Substitutions in a nanobody against a bacterial nucleoside triphosphate pyrophosphatase

The target was a bacterial nucleoside triphosphate pyrophosphatase: MIIGADTIVAIDGKCLGKPKDKEEAASMLQLLSGKTHQVLTGVTIQSENRKETFYEQTEVTFWTLAQNEIDRYIETGEPLDKAGSYGIQGKGALFVQRIDGDYFSVVGLPIAKTVRVLETFGITPF

The starting nanobody, numbered sequentially along its chain, was: DVQLVESGGGSVQAGGSLRLSCAASGKTDDISIAGWFRQAPGKEREGVAAGFRYFDVTYYADSVKGRFTVSLDNAENTVYLQMNSLKPEDTALYYCAAGDPENWDLLSPEAYDYWGQGTQVTVSS

The predicted pose of the binder on its target:
């Protein structure tokens, strides 16, 4: 049994993956500042003879970010391995004004929906 | 690789409608976006509409918002462009495009790896 997930950030016609460097991370955070973006997570569950793929779409709204906030966050190193240059479980949580959708999808795995699909494979959490 | 074949182009009077189709074949597993571009005589190719393959997120050029709708049918590996309220300035060669970019503007040609040969749309007044 294999579970895979992938997350992308979409805003204003742009697809944001992981930043290449600190300058790109700053540009991404400036683009997200004060706006609502989409967090798009796809999940695939695969057994020996069955494959199931499903998707979760969540809206995230940022506070307007001051440049010095962005700079301090980038210096933590946290943005560099995150789509959209932020992590909602870490210090990037402080940028988030609201979420419409699944918080855990923004983390990287919509765990409740994943468990419901796993139940169709005969796997239950409790 | 991926092959894209457009169809549905033609001539129509202003105010009319057309539906373009783009059939994708080949190794499509890694394709995450698809879109439509157009090029009128004497102009640069421009992005018209684009969307994500598995998400309800689409983008449009300002010139076509409210008139055009892009949609993706994953079961048929097909991308559609519904064009309503057509104007003479919509006359162009329309191209289907597909790709899997990480950091790109979805209405920018550079976001796309695969292109169709184009289908002509002509809108007469």
């Amino acid at each position: 049994m294999i579970i895979g997930a992938d997350t992308i950030v979409a805003i204003d016609g742009k697809c944001l993956g992981k930043p290449k460097d600190k300058e790109e991370a700053a540009s991404m955070l400036q683009l997200l500042s004060g706006k609502t973006h989409q967090v798009l997570t796809g999940v695939t569950i695969q057994s020996e003879n069955r494959k199931e793929t499903f998707y979760e779409q969540t809206e995230v709204t940022f506070w307007t970010l001051a440049q010095n906030e962005i700079d301090r966050y980038i210096e933590t190193g946290e943005p560099l391995d995150k789509a959209g240059s932020y992590g909602i479980q870490g210090k990037g949580a402080l940028f988030v004004q609201r979420i419409d959708g699944d918080y855990f999808s923004v983390v990287g795995l919509p765990i409740a929906k994943t468990v419901r699909v796993l139940e169709t494979f005969g796997i239950t959490p409790f | 690789d991926v092959q894209l074949v457009e169809s549905g182009g033609g001539s129509v009077q202003a105010g009319g409608s057309l539906r373009l189709s783009c059939a994708a074949s080949g190794k499509t597993d890694d394709i995450s976006i698809a879109g439509w571009f157009r090029q009128a005589p004497g102009k640069e190719r421009e992005g018209v509409a684009a969307g994500f393959r598995y998400f309800d997120v689409t983008y449009y050029a300002d010139s076509v918002k409210g008139r055009f709708t892009v949609s993706l049918d994953n079961a048929e590996n097909t991308v559609y462009l519904q064009m309503n309220s057509l104007k003479p300035e919509d006359t162009a060669l329309y191209y289907c495009a597909a790709g899997d970019p990480e950091n790109w503007d979805l209405l920018s040609p550079e976001a796309y790896d695969y292109w169709g040969q184009g289908t002509q749309v002509t809108v007469s007044s």

All structures and binding outcomes described here were predicted by computation, not measured.

The first design changed nanobody tryptophan 104 to valine in CDR3, where the backbone was hydrogen-bonded to that of target Cys15. It was predicted to outperform the starting nanobody by far and became the working design. Val104 kept the bond, while nanobody Glu102 gained contacts with target Gly17 and Lys18, and nanobody Asn103 gained a backbone bond to Cys15. The smaller, beta-branched side chain probably let the loop settle along the target strand.

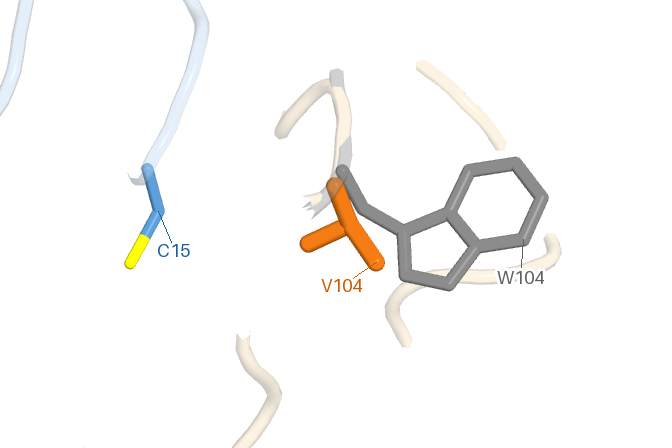
Tryptophan 104 to valine beside target Cys15, with the old side chain gray, the new one orange and the target blue. Each close-up shows one of several predicted models, with close polar atoms joined by dashes; the discussion ignores those that don't recur across predictions.

The next design combined tyrosine 54 to glutamate with tyrosine 59 to arginine in CDR2. Tyr54 had rested against target Tyr55, while Tyr59 lay along target Ile11, Asp12 and Gly13 and hydrogen-bonded to the Ile11 backbone. Predicted affinity fell far below that of the working design. No reliable bound arrangement emerged, so the contacts could not show which exchange of a ring for a charge was responsible.

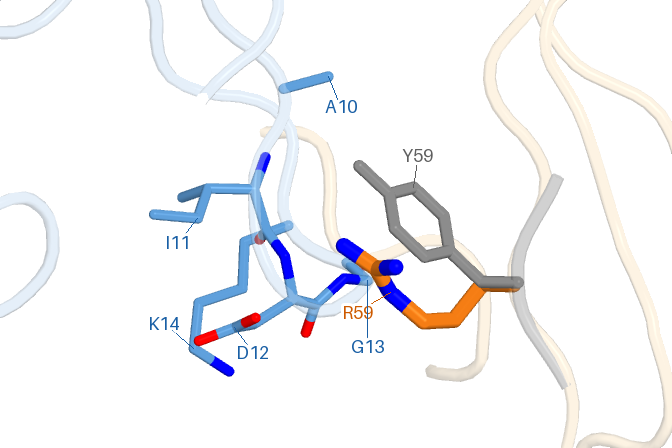
Tyrosine 59 to arginine, overlaid on the earlier design's pose, with target residues Ala10 to Lys14.

Tyrosine 54 to phenylalanine, beside target Tyr55, was then paired with leucine 106 to phenylalanine. Leu106 had packed against target Gly13, Lys14 and Cys15 and shared a backbone hydrogen bond with Gly13. The variant's modelled binding greatly underperformed that of the working design. Its placement on the target was uncertain. A ring may have been too bulky at position 106, but neither substitution was tested alone.

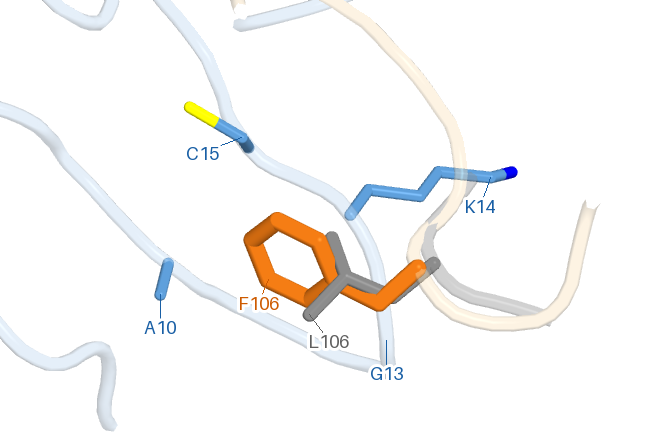
Leucine 106 to phenylalanine, with target Ala10, Gly13, Lys14 and Cys15.

Aspartate 56 to asparagine altered a CDR2 residue whose backbone hydrogen-bonded to target Gln57. Predicted binding remained about the same, and the working design was retained. Asn56 made the same bond, suggesting that the negative charge mattered little here.

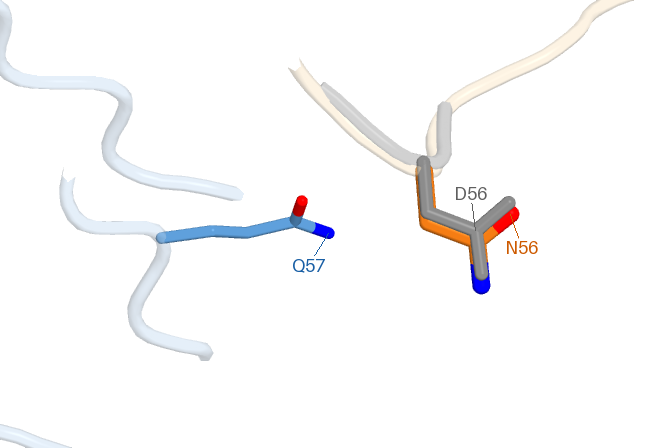
Aspartate 56 to asparagine, with target Gln57.

Asparagine 103 to aspartate changed a residue that paired with the backbone of target Cys15, touched Gly17, and hydrogen-bonded to the backbones of Gly17 and Lys18. The variant was expected to associate less readily than the working design. Asp103 still touched Gly17 but lost the hydrogen bonds and lay near the like charge of target Glu24, and neighbouring nanobody Glu102 lost its contacts. Aspartate lacks the amide hydrogen-bond donor of asparagine, which probably mattered, and repulsion may have added to the cost.

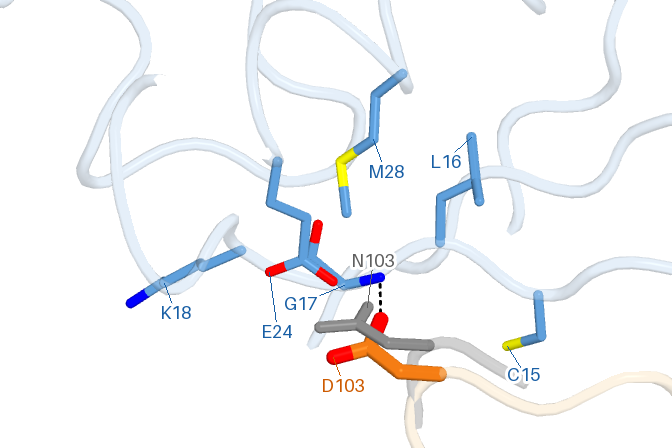
Asparagine 103 to aspartate, with target Cys15 to Lys18, Glu24 and Met28.

Leucine 106 to lysine replaced the side chain lying across target Gly13, Lys14 and Cys15. This design was predicted to underperform the working design by a wide margin. It could not be placed reliably on the target, although a positive charge would plausibly be unwelcome in a nonpolar contact beside target Lys14.

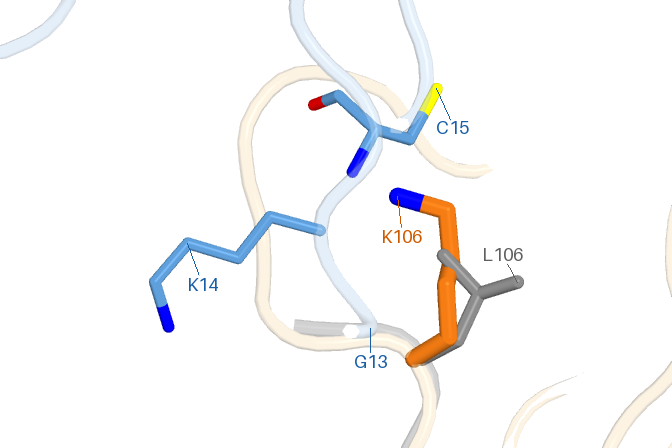
Leucine 106 to lysine, overlaid on the earlier design's pose, with target Gly13, Lys14 and Cys15.

Tyrosine 54 to histidine exchanged the ring resting against target Tyr55. Predicted affinity rose, and this variant became the working design. His54 preserved the packing and added a hydrogen bond to Tyr55, although nanobody Phe52 lost contact with target Ile8. The imidazole ring probably suited the site because it offered both a flat surface and nitrogens able to hydrogen-bond.

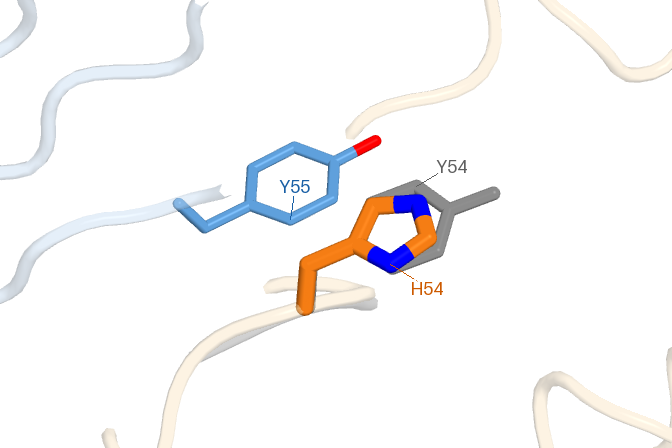
Tyrosine 54 to histidine, with target Tyr55.

Aspartate 56 to tyrosine put a large ring on the residue whose backbone bonded to target Gln57. The variant's computed binding fell short of the working design's. The backbone bond survived, but adjacent nanobody Phe55 lost contact with target Thr41. Since asparagine had been tolerated, added bulk was a likelier cause than lost charge.

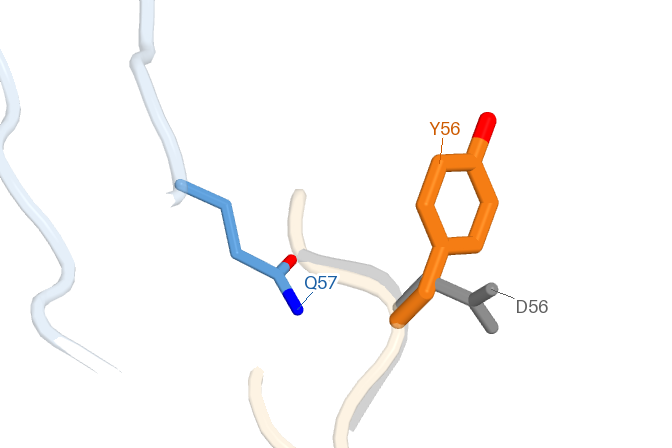
Aspartate 56 to tyrosine, with target Gln57.

Asparagine 103 to glycine and aspartate 105 to glycine were made together. Asn103 had bonded to the target backbone at Cys15, Gly17 and Lys18, and Asp105 had formed a salt bridge with target Lys14. Relative to the working design, predicted binding deteriorated sharply. Both glycines merely grazed the target, and nanobody Glu102 and Leu106 also lost contacts. Missing polar interactions and a more flexible loop probably contributed, though the share of each substitution was unknown.

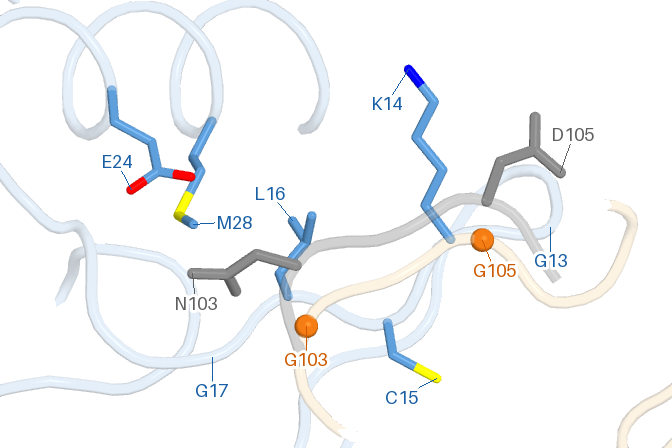
Asparagine 103 to glycine and aspartate 105 to glycine, with target Gly13 to Gly17, Glu24 and Met28.

Another design combined isoleucine 33 to valine with valine 57 to tyrosine. Ile33, in CDR1, had no consistent contact with the target, whereas Val57 packed against target Gln38 and Leu40. The variant was predicted to associate more readily than the working design and replaced it, carrying both substitutions forward. Tyr57 lay against target Ala10 and Gln38 and hydrogen-bonded to the backbones of Asp12 and Gly13, while Val33 made no lasting contact. The longer reach of tyrosine offered a plausible explanation, but a contribution from Val33 could not be excluded.

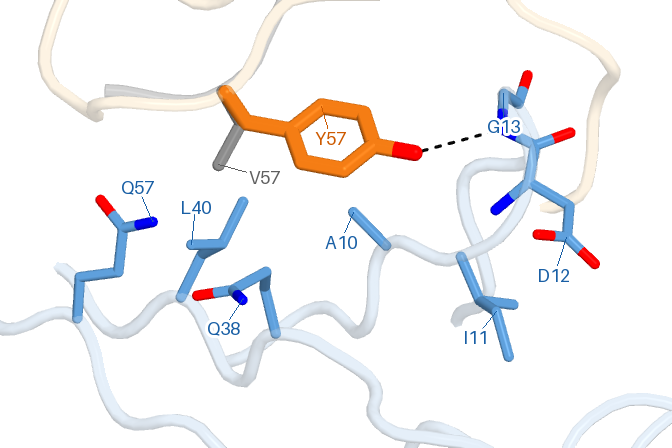
Valine 57 to tyrosine, with target Ala10 to Gly13, Gln38, Leu40 and Gln57.

Leucine 106 to alanine shortened the side chain that now covered target Gly13 and Cys15. In the prediction, this design stood far below the working design. Ala106 kept the backbone bond to Gly13 but lost the packing. Other contacts rearranged, with nanobody Phe52 leaving target Ala10 and Leu40, and nanobody His54 losing its hydrogen bond. The nonpolar bulk of leucine appeared to help seat the wider interface.

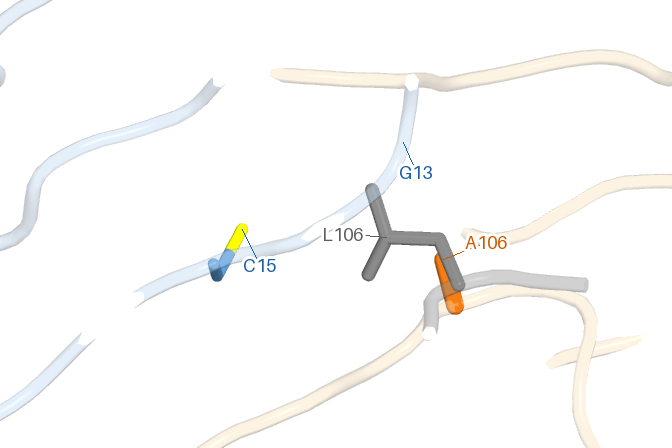
Leucine 106 to alanine, with target Gly13 and Cys15.

Histidine 54 to tyrosine was next combined with asparagine 103 to aspartate. His54 had packed against and bonded to target Tyr55, and Asn103 had bonded to target Cys15, Gly17 and Lys18. Predicted affinity fell relative to the working design. Tyr54 kept only the packing, while Asp103 retained the bonds to Cys15 and Gly17 but again lost the one to Lys18. Each residue had been the less favored choice in an earlier single comparison, so both probably contributed.

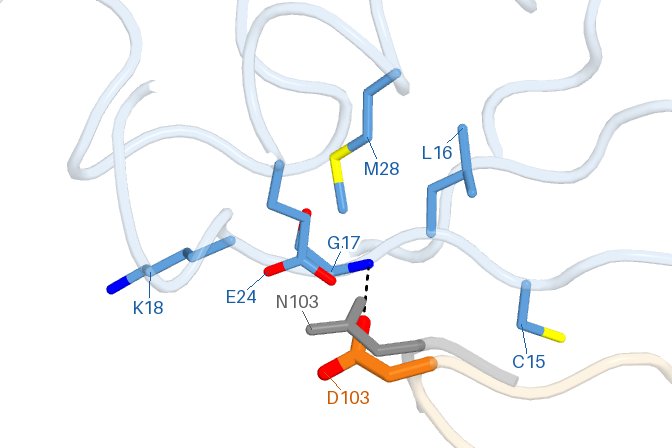
Asparagine 103 to aspartate in the paired design, with target Cys15 to Lys18, Glu24 and Met28.

Leucine 107 to isoleucine altered a CDR3 residue that only brushed target Gly13. Modelled binding roughly paralleled that of the working design, which was kept. Ile107 made no persistent target contact, and nanobody Phe52 slipped off target Ala10 without evident cost. This peripheral position seemed to accept a similar nonpolar side chain.

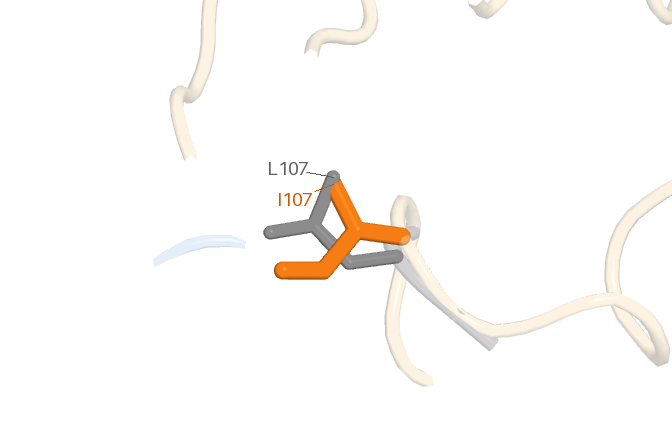
Leucine 107 to isoleucine, with no target residue near enough to be drawn.

Tyrosine 57 to phenylalanine removed the hydroxyl from a residue that packed against target Ala10 and Gln38 and bonded to the backbones of Asp12 and Gly13. Relative to the working design, predicted binding weakened. Phe57 kept the packing and also touched target Ile11, but the hydrogen bonds disappeared. This comparison isolated the hydroxyl and suggested that its bonds to the target loop were valuable.

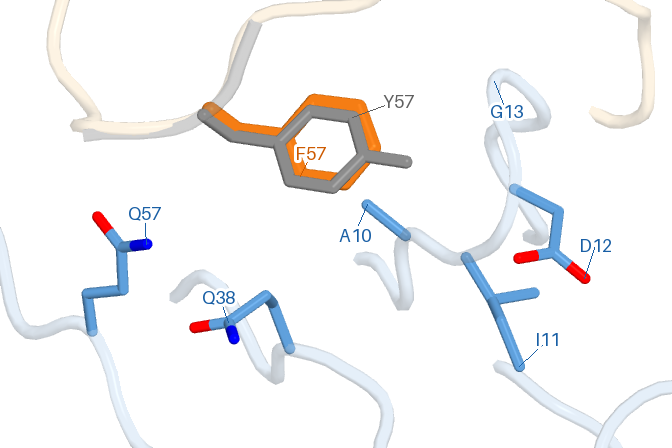
Tyrosine 57 to phenylalanine, with target Ala10 to Gly13, Gln38 and Gln57.

Tyrosine 57 to valine and tyrosine 59 to asparagine together replaced both rings that met target Asp12 and Gly13. The variant was expected to associate far less readily than the working design. Val57 returned to target Gln38 and Leu40 without bonding to the loop, and Asn59 touched only Gly13. Reduced coverage of that loop probably explained the loss, which could not be divided between the substitutions.

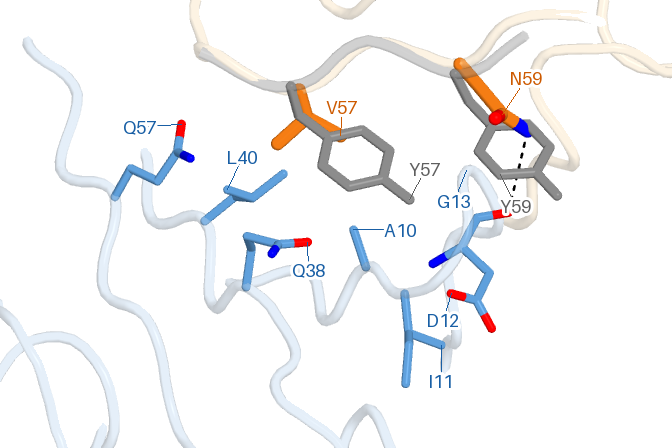
Tyrosine 57 to valine and tyrosine 59 to asparagine, with target Ala10 to Gly13, Gln38, Leu40 and Gln57.

Histidine 54 to methionine put a flexible chain in place of the ring that packed against and bonded to target Tyr55. This design was predicted to underperform the working design. Met54 scarcely reached Tyr55, and nanobody Phe52 lost contact with target Ala10. As in the comparison with tyrosine, the site appeared to prefer a ring that could also form the hydrogen bond.

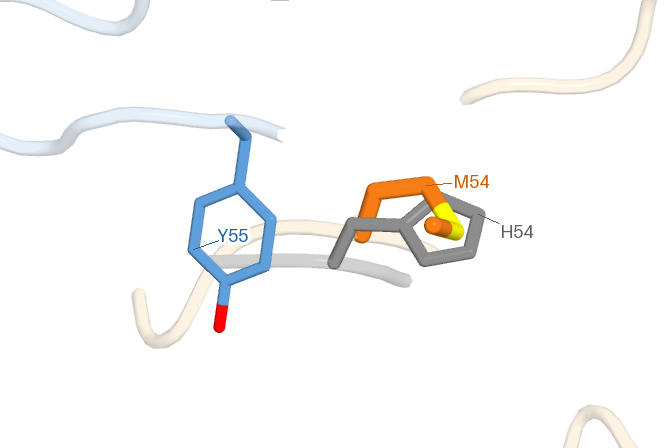
Histidine 54 to methionine, with target Tyr55.

Leucine 107 to arginine introduced a charge where the nanobody had lightly touched target Gly13. Predicted affinity dropped steeply from that of the working design. Arg107 lay close to target Lys14, while nanobody Phe52 and Tyr59 lost contact with target Ala10 and Asp12, respectively. Because isoleucine had been tolerated without a steady contact, repulsion between the positive charges was the likely cause.

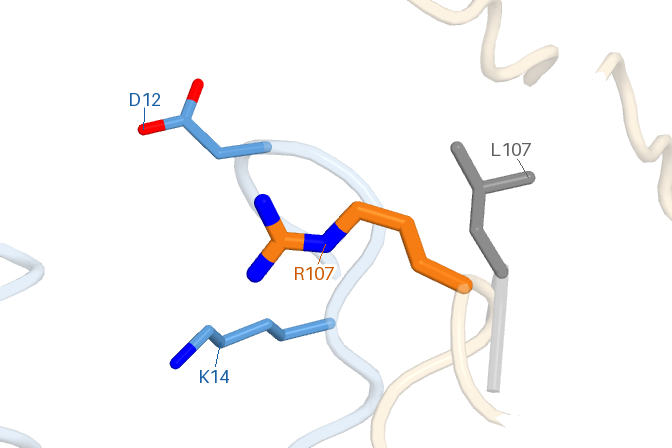
Leucine 107 to arginine, with target Asp12 and Lys14.

The best design overall carried isoleucine 33 to valine, tyrosine 54 to histidine, valine 57 to tyrosine and tryptophan 104 to valine. It was predicted to bind far better than the starting nanobody, with a confidently modelled interface.

Its sequence was: DVQLVESGGGSVQAGGSLRLSCAASGKTDDISVAGWFRQAPGKEREGVAAGFRHFDYTYYADSVKGRFTVSLDNAENTVYLQMNSLKPEDTALYYCAAGDPENVDLLSPEAYDYWGQGTQVTVSS

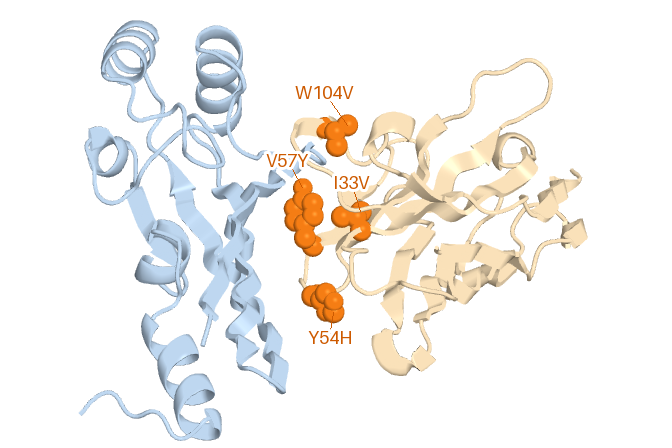
The whole final complex, with the target pale blue, the nanobody pale orange and the side chains that differ from the start as orange spheres.

The predictions favored a nanobody that held the target with both CDR2 and CDR3. In CDR3, the preferred residues followed the target backbone from Gly13 to Lys18: a neutral amide at position 103, compact valine rather than tryptophan at 104, and leucine at 106. Nanobody Glu102 touched target Gly17 and nanobody Asp105 paired with target Lys14, though neither was tested alone.

In CDR2, the predictions favored histidine at 54 against target Tyr55, a small polar residue at 56, and tyrosine at 57, whose hydroxyl reached the backbone of target Asp12 and Gly13. Nanobody Tyr59, changed only in paired substitutions, covered the same loop, while the unvaried Phe52 and Phe55 packed around target Leu40. The choices to avoid, according to the predictions, were aspartate at 103, glycines at 103 and 105 together, a shortened or positively charged side chain at 106, methionine at 54, a bulky ring at 56, and a positive charge at 107 near target Lys14.